# Designing a minibinder for a bacterial secretin N-terminal domain

This site poses a mixed chemical problem. An exposed strand edge offers backbone hydrogen bonds, the helices beside it present hydrophobic side chains, and acidic residues lie at one end. A binder has to accommodate all three on one small face.

The target is a bacterial secretin N-terminal domain-containing protein, possibly just one domain of it: ATRTFALRYENAAALVAVLRPMISPDNPISANPGNNTLVITDYADNLDRIARVIASVDTPAGMDTDVVKLQQGTAVDVAAMVS

The starting design is a 67-residue minibinder: SSSSSSSYRVFFLLFDENGEPVFVIVRRMKRREGESEKEFIRRAEEEGKREAEKYGAKKVNVFIFRQ

All structures here are modeled, and every effect on binding is a prediction rather than a measurement.

The binder's second strand pairs with the target's strand edge, while its first and third strands face the helices. Each candidate makes substitutions in the parent sequence, the best binder so far, and is compared with it.

## 1. Positions 23, 24 and 28

Q: What do p.Phe23Tyr, p.Val24Leu and p.Arg28Lys do together?

A: Predicted affinity rises, and this becomes the parent sequence. Leu24 keeps its backbone pairing with target Val68 and its packing against Leu70, and also reaches Val18 on the target helix. That hydrophobic reach may outweigh Tyr23 losing target Val67 and Lys28 losing target Ala61.

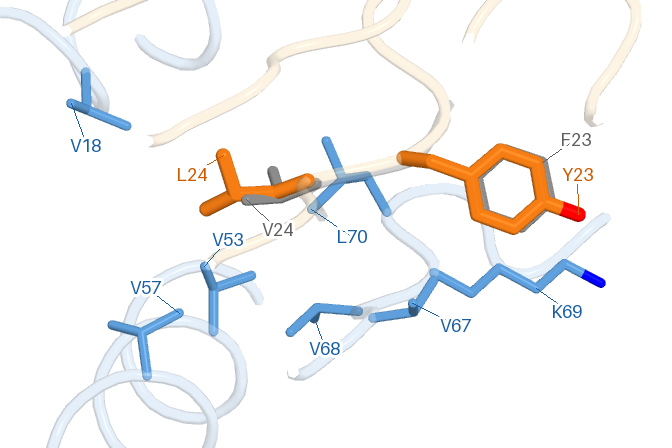
The p.Val24Leu and p.Phe23Tyr sites near target Val18, Lys69 and Leu70, with old side chains gray, new ones orange and target residues blue. Only one of the repeated predictions is pictured each time, with dashes for its possible hydrogen bonds; the text goes by what most predictions agree on, which may be fewer bonds.

## 2. Positions 24, 26 and 65

Q: How do p.Leu24Val, p.Val26Thr and p.Phe65Trp fare?

A: They give a predicted loss, so the parent sequence stays. Val24 trades target Val18 for Val53. Trp65 also leaves Val18, despite gaining a hydrogen bond to the backbone of target Ala14, while Thr26 keeps the old contacts. Uncovering Val18 is a plausible cost.

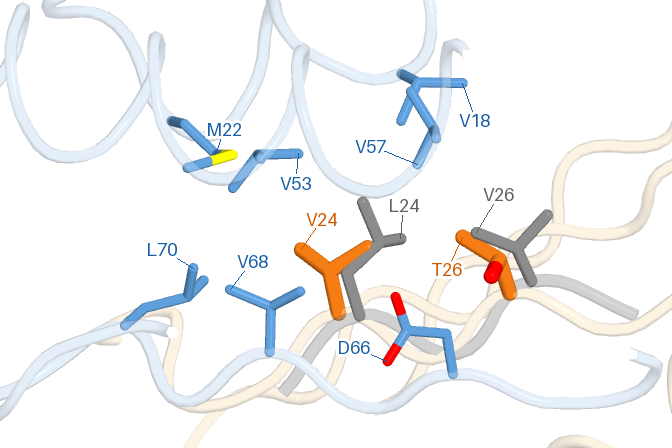
The p.Leu24Val and p.Val26Thr sites beside target Val18, Val53 and Val57.

## 3. Positions 26, 28 and 61

Q: What follows from p.Val26Ala, p.Lys28Arg and p.Asn61Glu?

A: Predicted binding is improved, and all three carry forward. Lys28 offered only backbone pairing with target Asp64. Arg28 adds a salt bridge to target Glu10 and hydrogen bonds to Thr59 and the Met63 backbone, a network suited to its branched guanidinium group. The starting design's arginine lacked these bonds, so the smaller Ala26 may give it room. Glu61 makes no lasting contact.

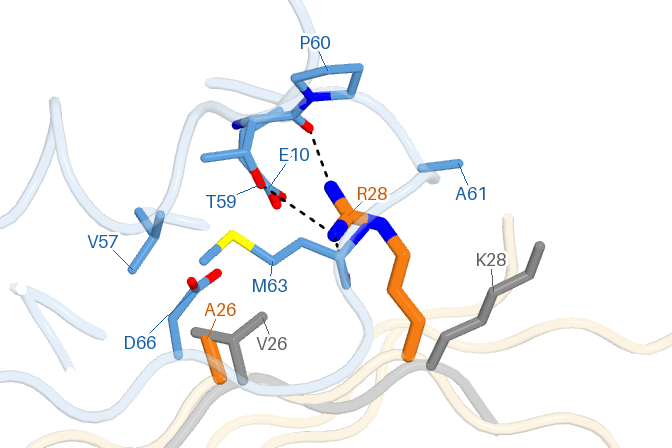
The p.Lys28Arg and p.Val26Ala sites with target Glu10, Val57, Thr59 and Met63.

## 4. Positions 13, 22 and 24

Q: What happens with p.Leu13Lys, p.Val22Ala and p.Leu24Glu?

A: Predicted affinity falls sharply, and the candidate is dropped. The model cannot place it reliably. In the parent sequence, Leu13 rests on target Pro21, Val22 on Gln71, and Leu24 on Val18 and Leu70. Replacing both leucines with charges probably makes that hydrophobic surface costly to bury.

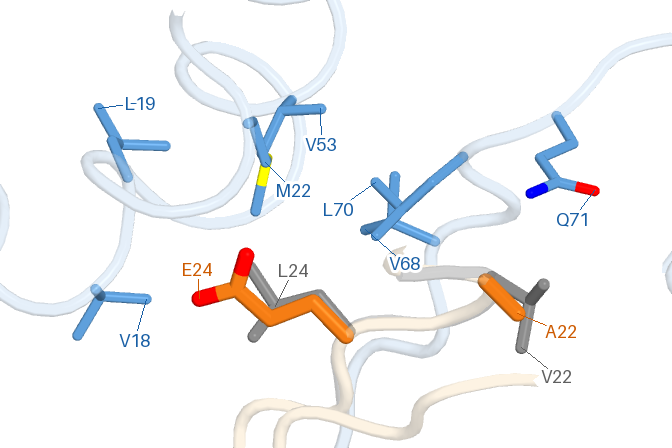
The p.Leu24Glu and p.Val22Ala substitutions overlaid on the earlier pose, near target Val18, Leu70 and Gln71.

## 5. Positions 23, 24 and 63

Q: What is the effect of p.Tyr23Phe, p.Leu24Ile and p.Phe63Leu?

A: Predicted affinity is lower, and none is kept. Ile24 and Leu63 retain their target partners, and Phe23 regains target Val67. Elsewhere, binder Pro21 picks up target Leu70, but Ala26 loses target Val57 and Phe65 loses target Val18. The altered shapes may loosen neighboring packing.

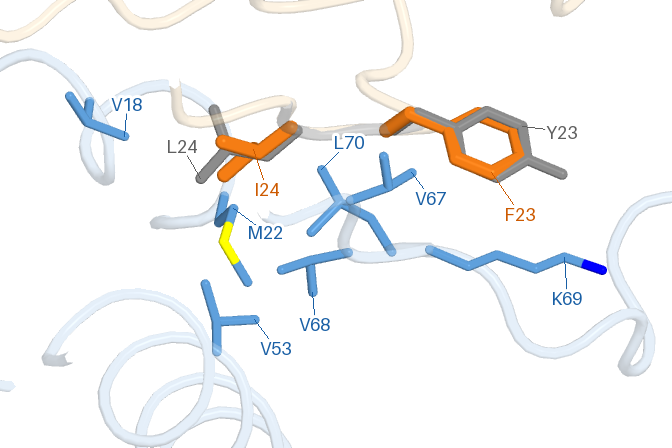
The p.Leu24Ile and p.Tyr23Phe sites alongside target Val18, Val67, Lys69 and Leu70.

## 6. Positions 15, 22 and 24

Q: Where do p.Phe15Met, p.Val22Met and p.Leu24Val lead?

A: To reduced predicted binding, leaving the parent sequence in place. Position 15 loses target Pro21, position 22 loses target Gln71, and Val24 touches target Met22 instead of Val18. Arg28 also gives up its bond to the backbone of target Thr59. Several small losses may add up.

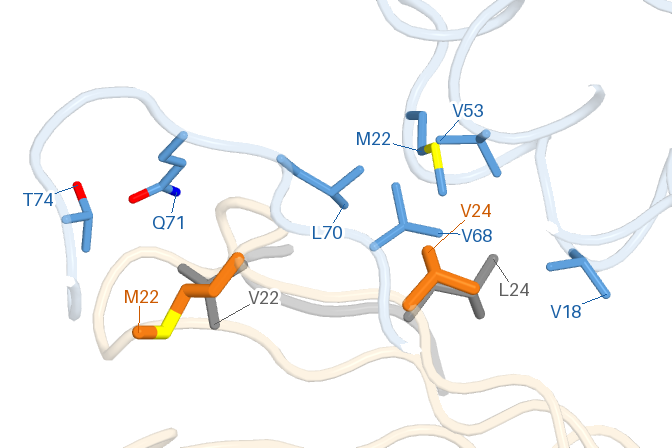
The p.Leu24Val and p.Val22Met sites near target Val18, Met22, Leu70 and Gln71.

## 7. Positions 1, 7 and 15

Q: What comes of p.Ser1Asn, p.Ser7Arg and p.Phe15Tyr?

A: A predicted gain, making this the parent sequence. The contacts do not explain it: positions 1 and 7 have no steady target partner before or after, and Tyr15 only grazes target Pro21, against which phenylalanine packed.

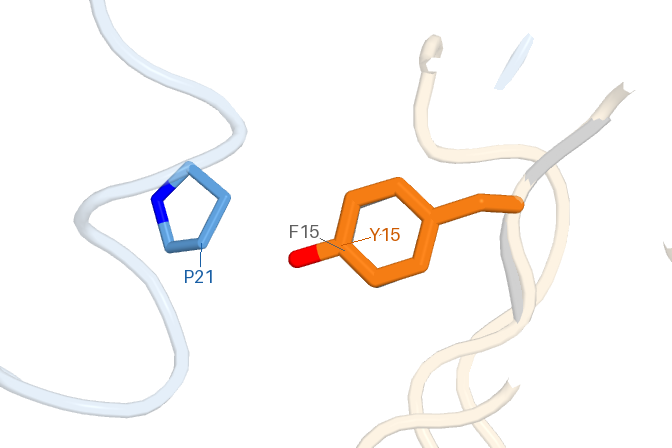
The p.Phe15Tyr site next to target Pro21.

## 8. Positions 11, 23 and 28

Q: How does the complex respond to p.Phe11Leu, p.Tyr23Glu and p.Arg28Leu?

A: The set is predicted to destabilize it greatly and is discarded. Leu11 keeps target Val18 but misses Leu15 and Val57, and Glu23 leaves target Lys69. Leu28 still touches target Ala61 but cannot supply arginine's salt bridge or side-chain hydrogen bonds. The binder shifts, breaking Val22's backbone pairing with target Leu70.

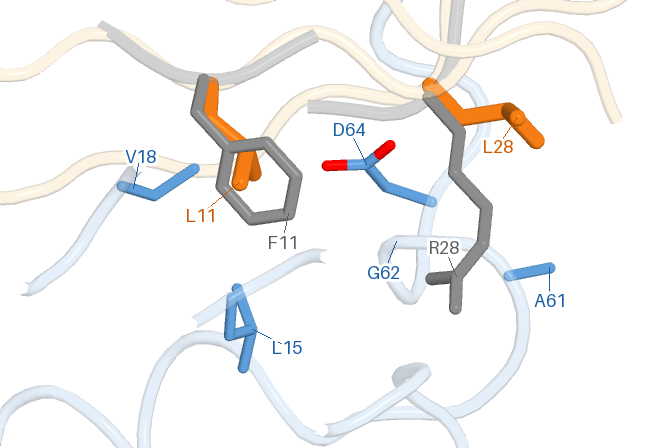
The p.Arg28Leu and p.Phe11Leu sites near target Leu15, Val18 and Ala61, with the old binder overlaid on the new pose.

## 9. Positions 21, 24, 28 and 63

Q: What about p.Pro21Tyr, p.Leu24Arg, p.Arg28Gln and p.Phe63Met?

A: The predicted loss is large, so the parent sequence stands. The binder moves: Tyr21 and Arg24 hydrogen-bond to target Ser56, and Met63 swaps target Ala17 for Val53. Position 24 no longer packs against target Val18 and Leu70, and Gln28 has no steady partner. The new bonds apparently cannot repay those losses.

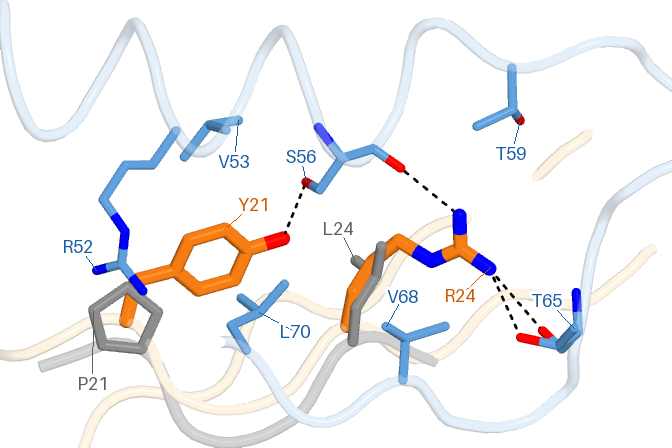
The p.Leu24Arg and p.Pro21Tyr sites near target Arg52, Ser56 and Val68, with the old binder overlaid on the new pose.

## 10. Positions 2, 4, 30 and 55

Q: What do p.Ser2Asn, p.Ser4Pro, p.Lys30Arg and p.Tyr55Phe bring?

A: Predicted affinity is higher, and all four enter the parent sequence. Only position 55, on the binder's helix, touches the target, meeting Val67 both before and after. Dropping the hydroxyl may suit that nonpolar neighbor, but the contacts reveal no clear cause.

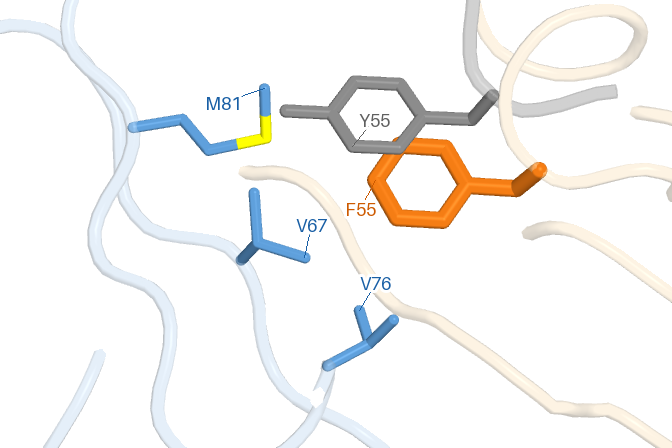
The p.Tyr55Phe site with target Val67, Val76 and Met81.

## 11. Positions 9, 16 and 28

Q: What results from p.Arg9Met, p.Asp16Gln and p.Arg28Gln?

A: Predicted binding is greatly reduced, and the candidate is set aside. Met9 still lies against target Glu10 but loses the salt bridge and a bond to the Val57 backbone. Gln28 merely brushes target Ala61 and Gly62, and position 16 loses a faint touch on target Gln71. Removing both positive partners of Glu10 is the likeliest cause.

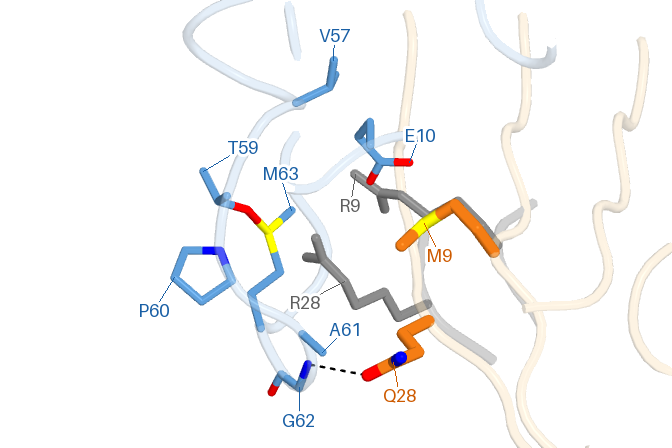
The p.Arg28Gln and p.Arg9Met sites around target Glu10, Val57 and Ala61.

## 12. Positions 9, 26 and 28

Q: How do p.Arg9Glu, p.Ala26Glu and p.Arg28Lys compare?

A: Predicted affinity falls, so they are not retained. Both new glutamates sit near target Glu10, and Glu26 also approaches target Asp66, probably causing repulsion. Lys28, although positive, keeps only its backbone pairing with target Asp64, and Phe11 loses target Val57.

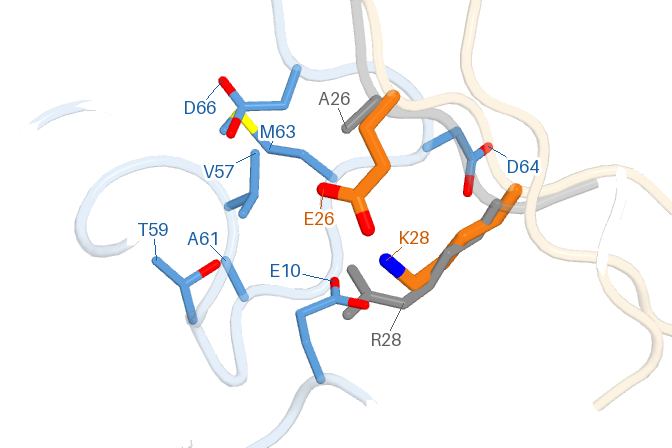
The p.Arg28Lys and p.Ala26Glu sites near target Glu10, Asp64 and Asp66.

## 13. Positions 13, 24 and 26

Q: What do p.Leu13Gln, p.Leu24Met and p.Ala26Ile produce?

A: A steep predicted loss, and the parent sequence remains. No dependable binding arrangement emerges, so explanations are tentative. Polar Gln13 may suit target Pro21 poorly, flexible Met24 may fit less snugly among target Val18, Met22 and Leu70, and Ile26 may crowd target Val57.

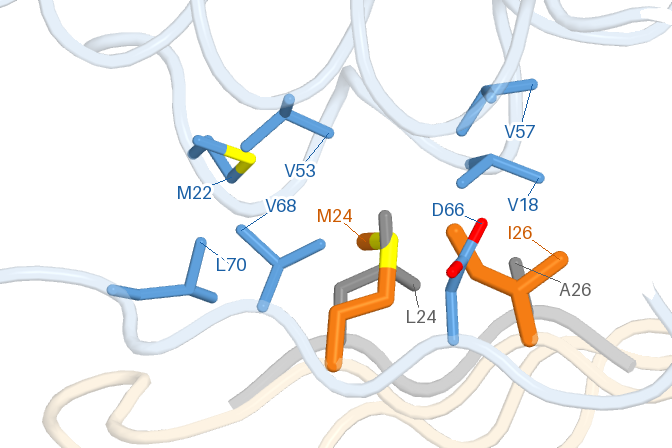
The p.Leu24Met and p.Ala26Ile sites beside target Val18, Met22, Val57 and Leu70.

## 14. Positions 21, 28, 54 and 63

Q: What changes with p.Pro21Leu, p.Arg28Thr, p.Lys54Arg and p.Phe63Leu?

A: They are predicted to destabilize the complex and are left behind. Short, neutral Thr28 keeps backbone pairing with target Asp64 but loses the rest of arginine's network, which a new salt bridge from Arg9 to target Asp66 apparently cannot offset. Leu21 moves from target Pro21 to Leu70, Leu63 keeps its partners, and Arg54 stays clear of the target.

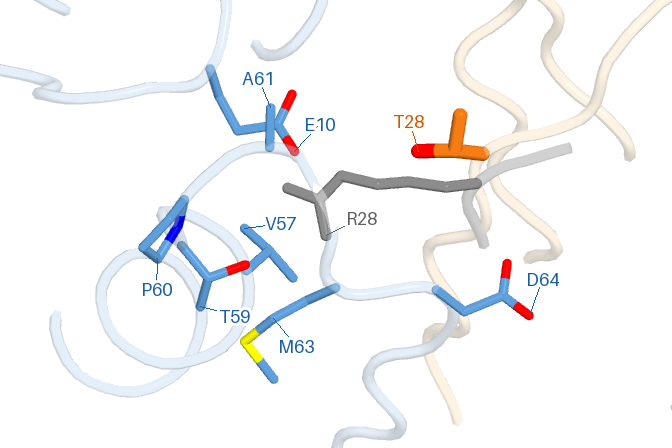
The p.Arg28Thr site with target Glu10, Thr59, Met63 and Asp64.

## 15. Positions 11, 15 and 65

Q: What is the outcome of p.Phe11Ser, p.Tyr15Ala and p.Phe65Trp?

A: Predicted affinity is far lower, and the candidate is rejected. Its placement is too uncertain to assign contacts. Serine is probably too small and polar to replace Phe11 against target Leu15, Val18 and Val57. Tryptophan may also disturb Phe65's fit on target Ala14 and Val18, whereas Tyr15 had little contact to lose.

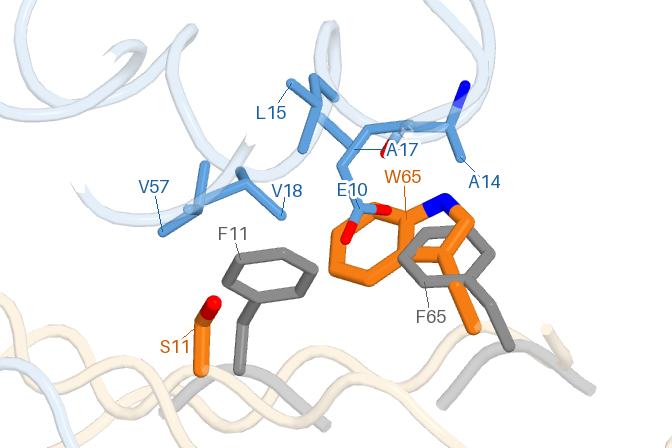
The p.Phe65Trp and p.Phe11Ser sites facing target Ala14, Leu15, Val18 and Val57.

## 16. Positions 13, 16 and 21

Q: How do p.Leu13Gly, p.Asp16Ala and p.Pro21Asn perform?

A: Predicted binding is reduced, and the parent sequence is kept. The binder shifts, and both Gly13 and Asn21 lose target Pro21, with Asn21 settling against target Leu70. Ala16 grazes target Val76 instead of Gln71. Lost nonpolar cover over the target's proline may be responsible.

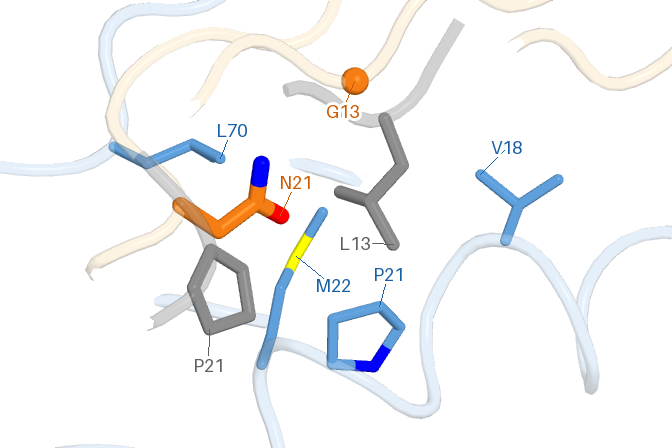
The p.Pro21Asn and p.Leu13Gly sites near target Pro21, Met22 and Leu70.

## What this target wants

Candidate 10 is the best overall, with a confidently modeled interface and much higher predicted affinity than the start: NNSPSSRYRVFFLLYDENGEPVYLIARRMRRREGESEKEFIRRAEEEGKREAEKFGAKKVEVFIFRQ

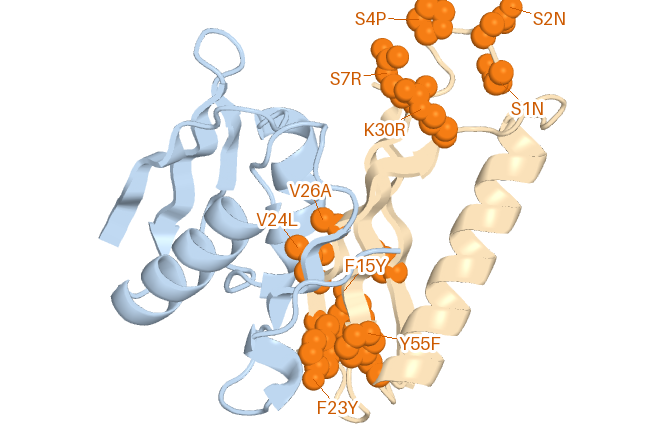
The final complex, with the target pale blue, the binder pale orange and side chains that differ from the start as orange spheres.

Because substitutions always came in groups, individual preferences are inferences. The predictions favor backbone pairing of binder positions 22, 24, 26 and 28 with target Leu70, Val68, Asp66 and Asp64.

They favor hydrophobic cover beside that strand. Binder Leu24, Phe11, Phe63 and Phe65 surround target Val18, Leu13 rests on target Pro21, and Ile25 and Phe55 meet target Val67. At the acidic end, they favor Arg9 and Arg28 pairing with target Glu10 and hydrogen-bonding to nearby backbone, with a small residue at binder position 26.

The predictions argue against charge at binder position 24, polar residues at 13, smaller side chains at 11, tryptophan at 65, acids facing target Glu10 and Asp66, and neutral replacements for either arginine.